The starting design was a 64-residue minibinder with two helices, and it had no reliably predicted position on its target, glucosamine-6-phosphate deaminase from an uncultured archaeon. All structures and binding effects described here were computed, and none was measured.

Target sequence: MALASFSFELHRAPSSDLPFFMQGAFADFVSRSLQARPLLLIGLPGGHSLDGFYGGLGKRVPSKAHPHLFFFPVDERLVGMKDKENNGQALQNALRSSKLAHPKQVLRLDTSVSKKGGLAGARELDAYGQVLHQMAPEGADLLILGVGPDGHVASLFPKRKELDEEGADWLAVDDSPKPPARRATLPPAQIQSAREVWLVFRGKEKQKALVKFLDASVPVRDCPAKLALGAGRVVIWTDLQV

Starting binder sequence: DEDYEDKYILIESYLFLINITTIFKLLYAKVKESGKDPELAESIKNSIEIFNELKKLLEKLIKQ

Co-folded model of the target and the binder:
């Protein structure tokens, strides 16, 4: 209840227009953030929430800013490094095509090790989290999170044990309700510590999740997107009626 | 072209330094926990401190 006093910005536009407005907001975010910090760490979602966002993005952001931007996928499917389902691979491709960032500016989890699980998999998750922490000790500068129809973000699903994790370490998820079942995800604390979080509710199937998010009586456990309300700034992008 | 500006070598060096520092922190924790070689643990810790100083220098150069 006390957390219900947090505020957020909401931007509503047709689905086809959202990418254009989000690109403008992204350029503004980069400009003002680089005034305060020399390098930015930006977490980005897999899936279709950002369809159209990457096209032409490099031209919207001044070219002098490009080398200062570092990116990571907020969750990862534990499939091969070049698999079509690998979020890091898709992100490298999208950012290269956008002319915003070189593939080396994308910090990827090594799924050739982490998909094996066990001690080696756990060590790879720990190492990955340490790299991200050293890039941004006070939290990511921006997380863009696609919101699932059930309210999940990254691979943090409603009513699952991962929501109870209090530490900063990246988490293995072995039983994701969406295929592929095995994933790695940033933990709840890393969403809550971000300087800025953008939530994307795009498409009719997200309507129920948006209603849950806006309903103060719905707890985080039933709508993991509400983890974002701990961040320094929260922005909602949607094509849906509010 | 402009996507590969003259700062790129500094950015690559910074990323390399982030990665090596992470490896040394993991190594430090392992050596420290074992208790078998406190001089090695101290050397690793000192290397981490040097890497942190170099990271700060690279941040300043990148900002210029």
């Amino acid at each position: 209840m006390a957390l219900a006093s947090f505020s957020f910005e909401l931007h509503r536009a047709p689905s086809s227009d959202l990418p254009f407005f989000m690109q403008g907001a992204f350029a503004d975010f980069v400009s003002r953030s680089l005034q305060a910090r020399p390098l930015l760490l930006i977490g980005l979602p897999g899936g279709h929430s950002l369809d159209g966002f990457y096209g032409g993005l490099g031209k919207r952001v001044p070219s002098k800013a490009h080398p200062h931007l570092f990116f990571f996928p907020v969750d990862e499917r534990l499939v091969g490094m070049k698999d079509k389902e690998n979020n890091g691979q898709a992100l490298q491709n999208a950012l290269r095509s956008s002319k915003l960032a070189h593939p080396k500016q994308v910090l990827r989890l090594d799924t050739s090790v982490s998909k094996k699980g066990g001690l080696a998999g756990a060590r790879e998750l720990d190492a990955y989290g340490q790299v991200l922490h050293q890039m941004a000790p006070e939290g990511a500068d921006l997380l863009i999170l696609g919101v699932g129809p059930d309210g999940h973000v990254a691979s943090l699903f409603p009513k699952r044990k991962e929501l109870d994790e209090e530490g900063a370490d990246w988490l293995a998820v072995d039983d994701s309700p969406k295929p592929p079942a095995r994933r790695a995800t940033l933990p709840p604390a890393q969403i809550q510590s971000a300087r800025e979080v953008w939530l994307v509710f795009r498409g009719k199937e997200k309507q129920k999740a948006l209603v849950k998010f806006l309903d103060a009586s719905v707890p985080v456990r039933d709508c993991p997107a509400k983890l974002a309300l701990g961040a320094g700034r929260v922005v909602i992008w949607t094509d849906l009626q509010v | 072209d402009e996507d590969y500006e003259d700062k790129y070598i500094l950015i690559e060096s910074y990323l390399f330094l982030i990665n090596i520092t992470t490896i040394f922190k993991l190594l430090y924790a392992k050596v420290k926990e074992s208790g078998k070689d406190p001089e090695l643990a101290e050397s690793i810790k000192n290397s981490i401190e040097i890497f942190n100083e170099l990271k700060k220098l690279l941040e300043k150069l990148i900002k210029q």

Each candidate was made from the best design so far, called the baseline, and compared with it.

## Candidate 1: I18N and N19V

Consider I18N with N19V, which worsened predicted binding. Both mutations lay in the binder's first helix. Neither this candidate nor the start could be placed with confidence, so contacts could not explain the loss, and the start remained the baseline.

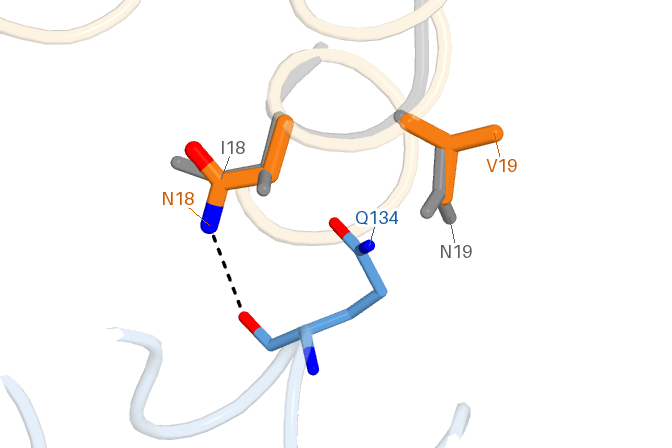
I18N and N19V with target Gln134, the old binder laid onto the new pose, with old side chains gray, new ones orange and target residues blue. The close-ups each come from a single predicted structure, whose polar contacts are dashed; the description keeps to bonds found in a majority of the models.

## Candidate 2: T22V and L26Q

T22V with L26Q seemed to help predicted binding, and the pair was carried forward. The binder now had a defined pose, with its Val22 against target Ala127, Gln130 and Val131, and its Gln26 grazing target Arg123, Asp126 and Ala127. Valine replaces threonine's hydroxyl with a methyl group, which plausibly suited this partly nonpolar helix face, although neither mutation was tested alone.

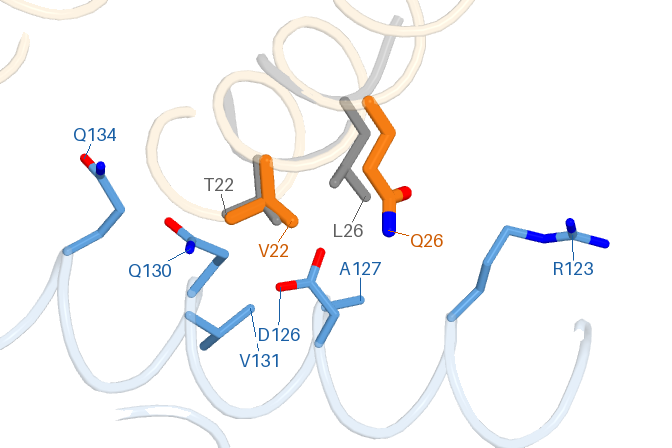
T22V and L26Q with target Arg123, Asp126, Ala127, Gln130, Val131 and Gln134.

## Candidate 3: Y14M and I18R

The modelled interaction between the target and the Y14M, I18R variant suffered greatly, and the baseline stood. Binder Tyr14 had rested on target Leu39, and binder Ile18 on target Val131, Gln134 and Met135. No dependable pose remained. A long, charged arginine probably fitted that largely hydrophobic patch poorly, though Y14M may have contributed.

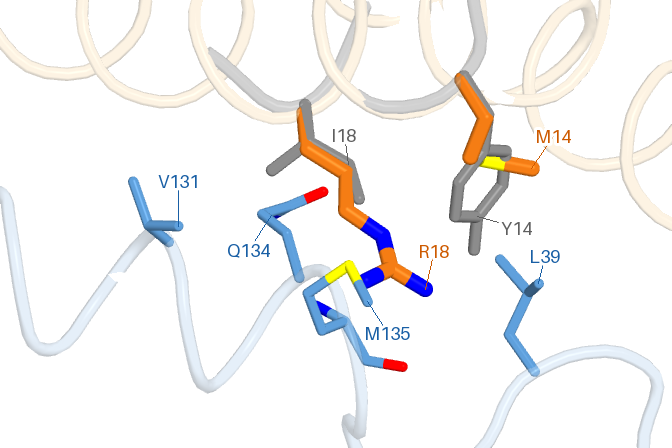
Y14M and I18R laid onto the earlier pose, with target Leu39, Val131, Gln134 and Met135.

## Candidate 4: I11L, L15M and I18D

The prediction for I11L, L15M and I18D was severely impaired binding, and all three were dropped. Binder Ile11 had contacted target Pro67 and Phe70, with binder Leu15 also on that ring, but the variant could not be placed reliably. Burying aspartate near target Val131 and Met135 would be costly, making I18D a likely but unproven cause.

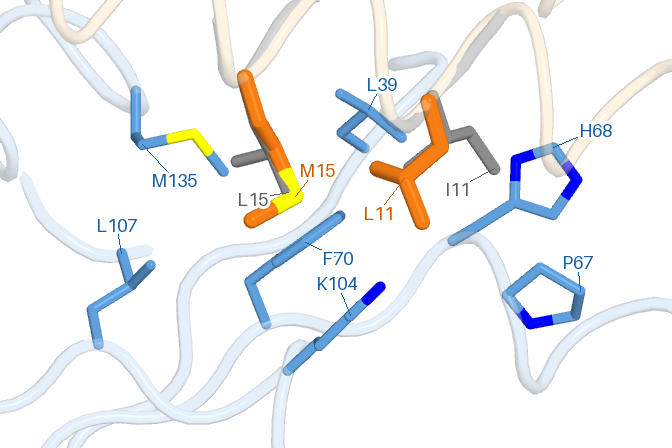
I11L and L15M laid onto the earlier pose, with target residues including Pro67, Phe70 and Leu107.

## Candidate 5: E12V and V22Y

With E12V and V22Y, predicted binding fell sharply, so the baseline was kept. Binder Glu12 had formed a salt bridge with target Lys104, which valine cannot make. Tyrosine may also have been too bulky for the spot that binder Val22 filled against target Ala127, Gln130 and Val131. Either change could have caused the loss of a defined pose.

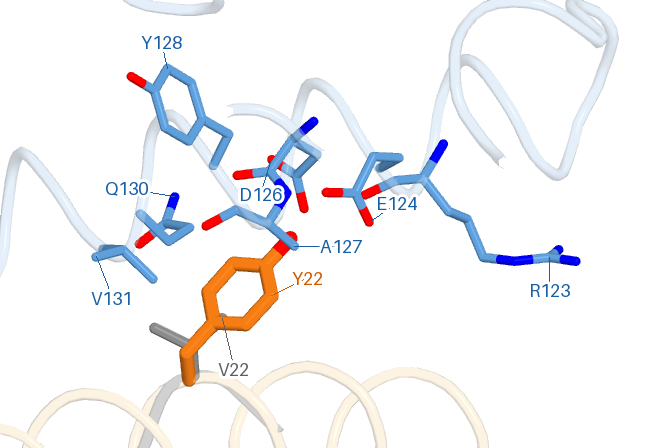
V22Y laid onto the earlier pose, with target residues including Ala127, Gln130 and Val131.

## Candidate 6: Y4E

Consider Y4E, which left predicted binding about the same and was not retained. Binder Tyr4, early in the first helix, had lain against target Pro67, whereas glutamate found no lasting partner. That ring contact apparently contributed little.

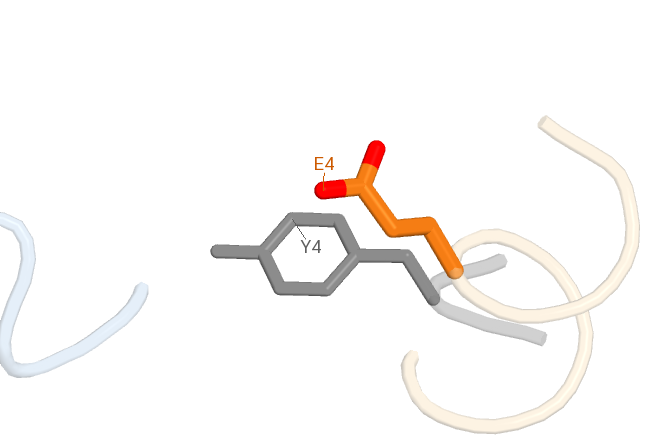
Y4E, with the old binder laid onto the new pose and no target residue near enough to draw.

## Candidate 7: I11S and L17V

I11S with L17V appeared to strengthen computed binding, and both entered the baseline. Binder Ile11 had packed against target Pro67 and Phe70. Serine kept the ring contact and formed a hydrogen bond to the proline's backbone. Binder position 17 had no persistent contact before or after.

Elsewhere, binder Lys7 reached target Pro67, binder Leu15 reached target Leu107, and binder Lys55 hydrogen-bonded to the backbone of target Gln134. The smaller serine may have let the helices settle closer, but its effect was not isolated.

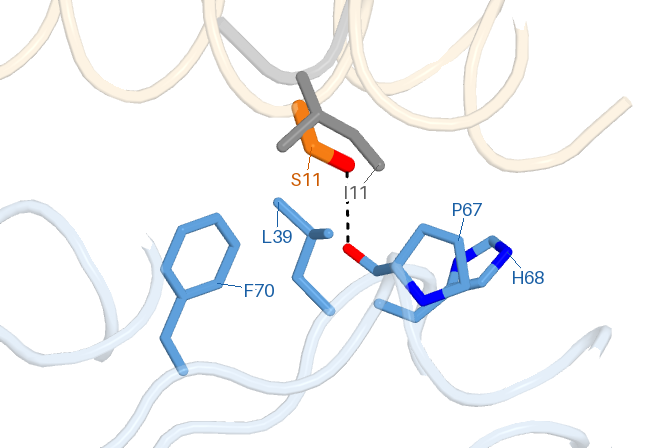
I11S with target Leu39, Pro67, His68 and Phe70.

## Candidate 8: L15A

The predicted interaction between the target and the L15A variant suffered badly, and leucine was kept. Binder Leu15 had spanned target Phe70 and Leu107, and with alanine the pose became uncertain. This single mutation suggested that the interface depended on a hydrophobic side chain long enough to reach them.

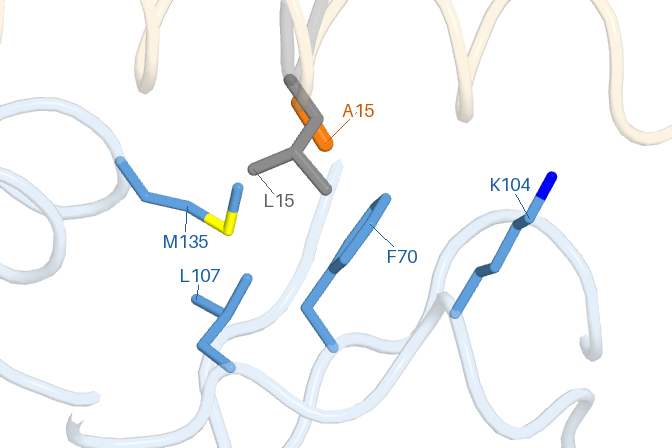
L15A with target Phe70, Lys104, Leu107 and Met135.

## Candidate 9: Y8H, N52D and I62Y

For Y8H, N52D and I62Y, the computed result was impaired binding, and the baseline stood. Binder position 8 traded target Pro67 for His102. On the binder's second helix, Asp52 hydrogen-bonded to target Gln134, which asparagine had only brushed. Binder Tyr62 kept isoleucine's contact with target Leu39, exchanged Pro38 for His68, and hydrogen-bonded to the Pro67 backbone. Further contacts appeared elsewhere, so the contacts alone did not explain the decline.

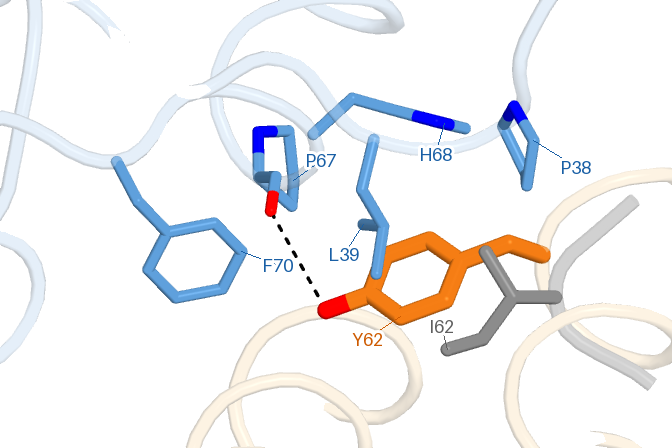
I62Y with target Pro38, Leu39, Pro67, His68 and Phe70.

## Candidate 10: Q26E

With Q26E, expected binding went down steeply, and the mutation was discarded. Binder Gln26 had lightly touched target Arg123, Asp126, Ala127 and Gln130, while glutamate grazed only Arg123 and Ala127. Repulsion from target Asp126 was a possible cause, though such faint contacts hardly accounted for so large a loss.

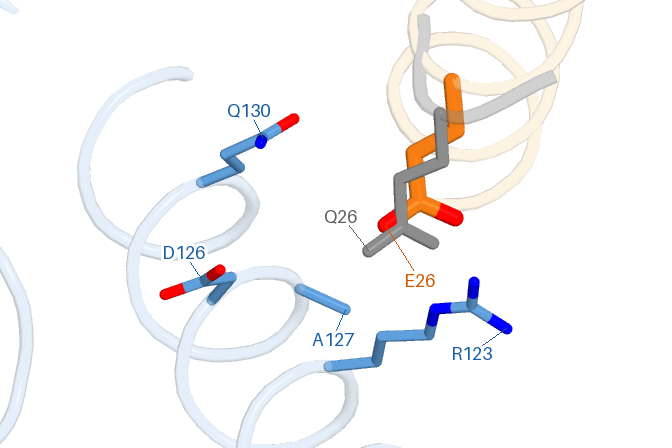
Q26E with target Arg123, Asp126, Ala127 and Gln130.

## Candidate 11: Y14K and I62V

Consider Y14K with I62V, which made modelled binding far worse and left the baseline unchanged. Binder Tyr14 had leaned on target Leu39 and Met135, and binder Ile62 on target Pro38 and Leu39. The variant had no trustworthy pose. Placing a charge beside these nonpolar residues while trimming a hydrophobic neighbor may have weakened the same patch twice.

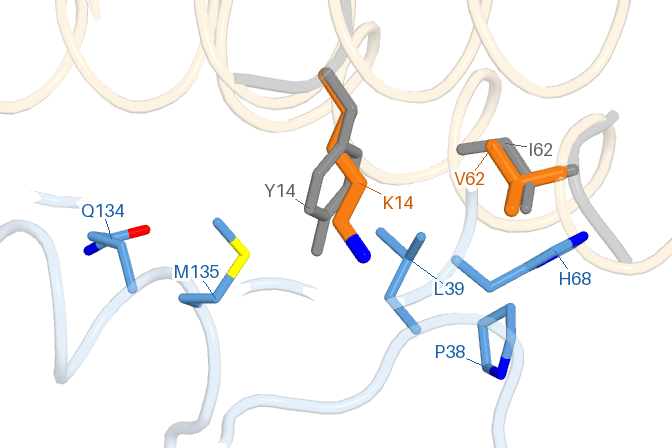
Y14K and I62V laid onto the earlier pose, with target Pro38, Leu39, His68, Gln134 and Met135.

## Candidate 12: Q26K

Q26K seemed to hurt predicted binding and was not kept. Binder Lys26 packed against target Ala127 but lost glutamine's light contacts with target Arg123, Asp126 and Gln130. Both charges had now fared worse than glutamine, perhaps because this part of the target presented a like charge to each.

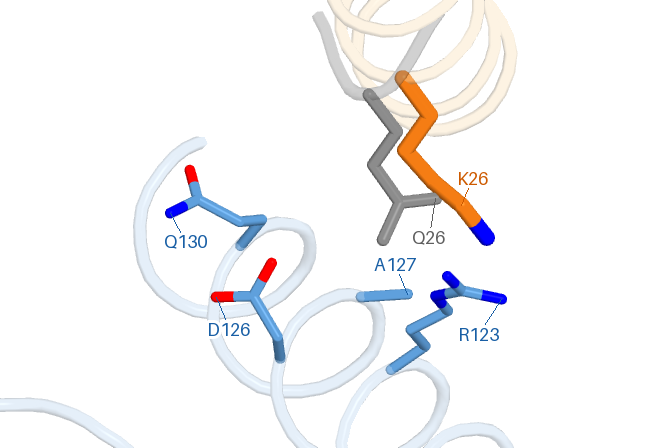
Q26K with target Arg123, Asp126, Ala127 and Gln130.

## Candidate 13: I62V and K63I

The computed interaction between the target and the I62V, K63I variant weakened, so the baseline held. Binder Val62 kept target Leu39 and lost Pro38, while gaining packing and a backbone hydrogen bond with His68. Binder Ile63 settled on target Pro38, where lysine had skimmed Ala36 and Pro38. The first helix also gained contacts, leaving the loss without a clear structural explanation.

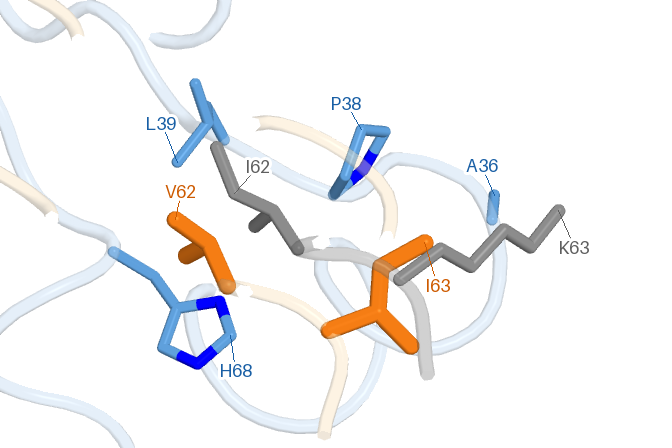
I62V and K63I with target Ala36, Pro38, Leu39 and His68.

## Candidate 14: Y14A

The prediction for Y14A was improved binding, and it became the baseline. Binder Tyr14 had packed against target Leu39 and Met135, whereas alanine scarcely reached Leu39. However, binder Lys25 and Asn52 both gained hydrogen bonds to target Gln134. Removing the bulky ring probably let the helices sit more favorably, outweighing the lost packing.

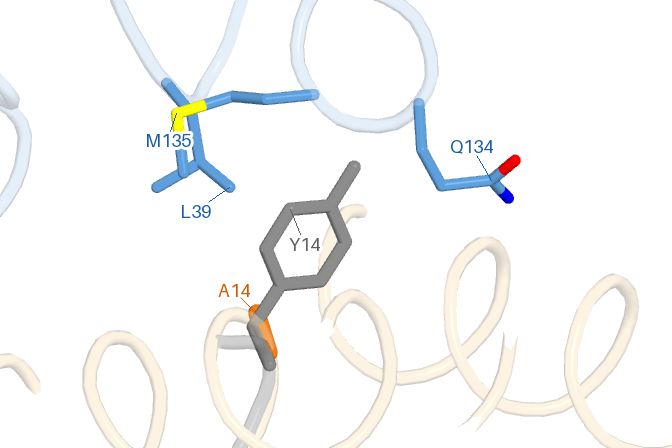
Y14A with target Leu39, Gln134 and Met135.

## Candidate 15: Y4F, Q26L and I62L

With Y4F, Q26L and I62L, predicted binding went up, and all three were carried forward. Binder Tyr4 had contacted target Ser63, Lys64 and Pro67, but phenylalanine only brushed Ser63. Binder Leu26 restored the starting residue and, like glutamine in the baseline, rested on target Ala127. Binder Leu62 kept target Leu39 and His68 and left Pro38 to binder Lys63, while binder Val22 gained target Gln134. A better nonpolar fit was plausible, but no single mutation could take the credit.

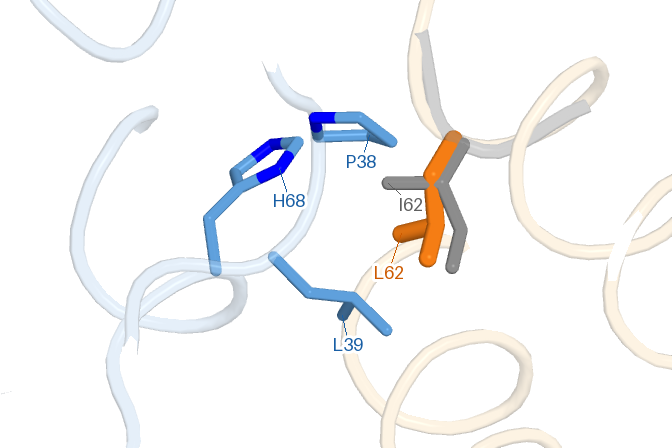
I62L with target Pro38, Leu39 and His68.

## Candidate 16: Y8M

Consider Y8M, which made little difference to predicted binding and was not adopted. Binder Tyr8 had covered target Pro67 and His102. Methionine kept only the proline contact, while binder Lys7 gained target His68. An aromatic ring therefore seemed dispensable here.

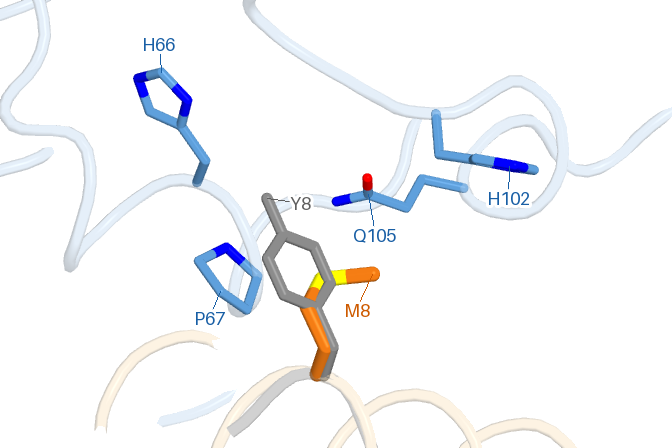
Y8M with target His66, Pro67, His102 and Gln105.

## The best design and what the target favored

Candidate 15 was the best overall, with far better predicted binding than the start and a confidently modelled interface. It carried Y4F, I11S, Y14A, L17V, T22V and I62L.

Final binder sequence: DEDFEDKYILSESALFVINITVIFKLLYAKVKESGKDPELAESIKNSIEIFNELKKLLEKLLKQ

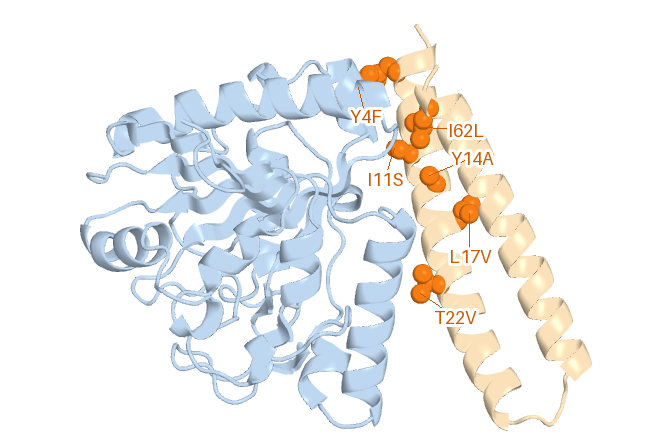
The final complex, with the target pale blue, the binder pale orange and side chains that differ from the start as orange spheres.

The predictions favored a hydrophobic stripe along the binder's first helix: Leu15 on target Phe70 and Leu107, Ile18 on target Val131 and Met135, and a compact Val22 on target Gln130 and Val131. Of these, only Leu15 was tested alone. Beside the stripe they favored small binder residues, namely Ala14 and, less certainly, Ser11 with its hydrogen bond to the target's Pro67 backbone.

Around this core, the favored design used polar binder residues Lys25, Asn52 and Lys55 to hydrogen-bond with target Gln134. Binder Leu26 covered target Ala127, binder Leu62 met target Leu39 and His68, and binder Lys63 engaged target Ala36 and Pro38. Binder positions 4 and 8 tolerated some change.

The predictions argued against shrinking binder Leu15 to alanine or placing either charge at position 26. On the weaker evidence of combined mutations, they also disfavored polar or charged residues at binder position 18, lysine at 14, a bulky ring at 22, and valine or tyrosine at 62.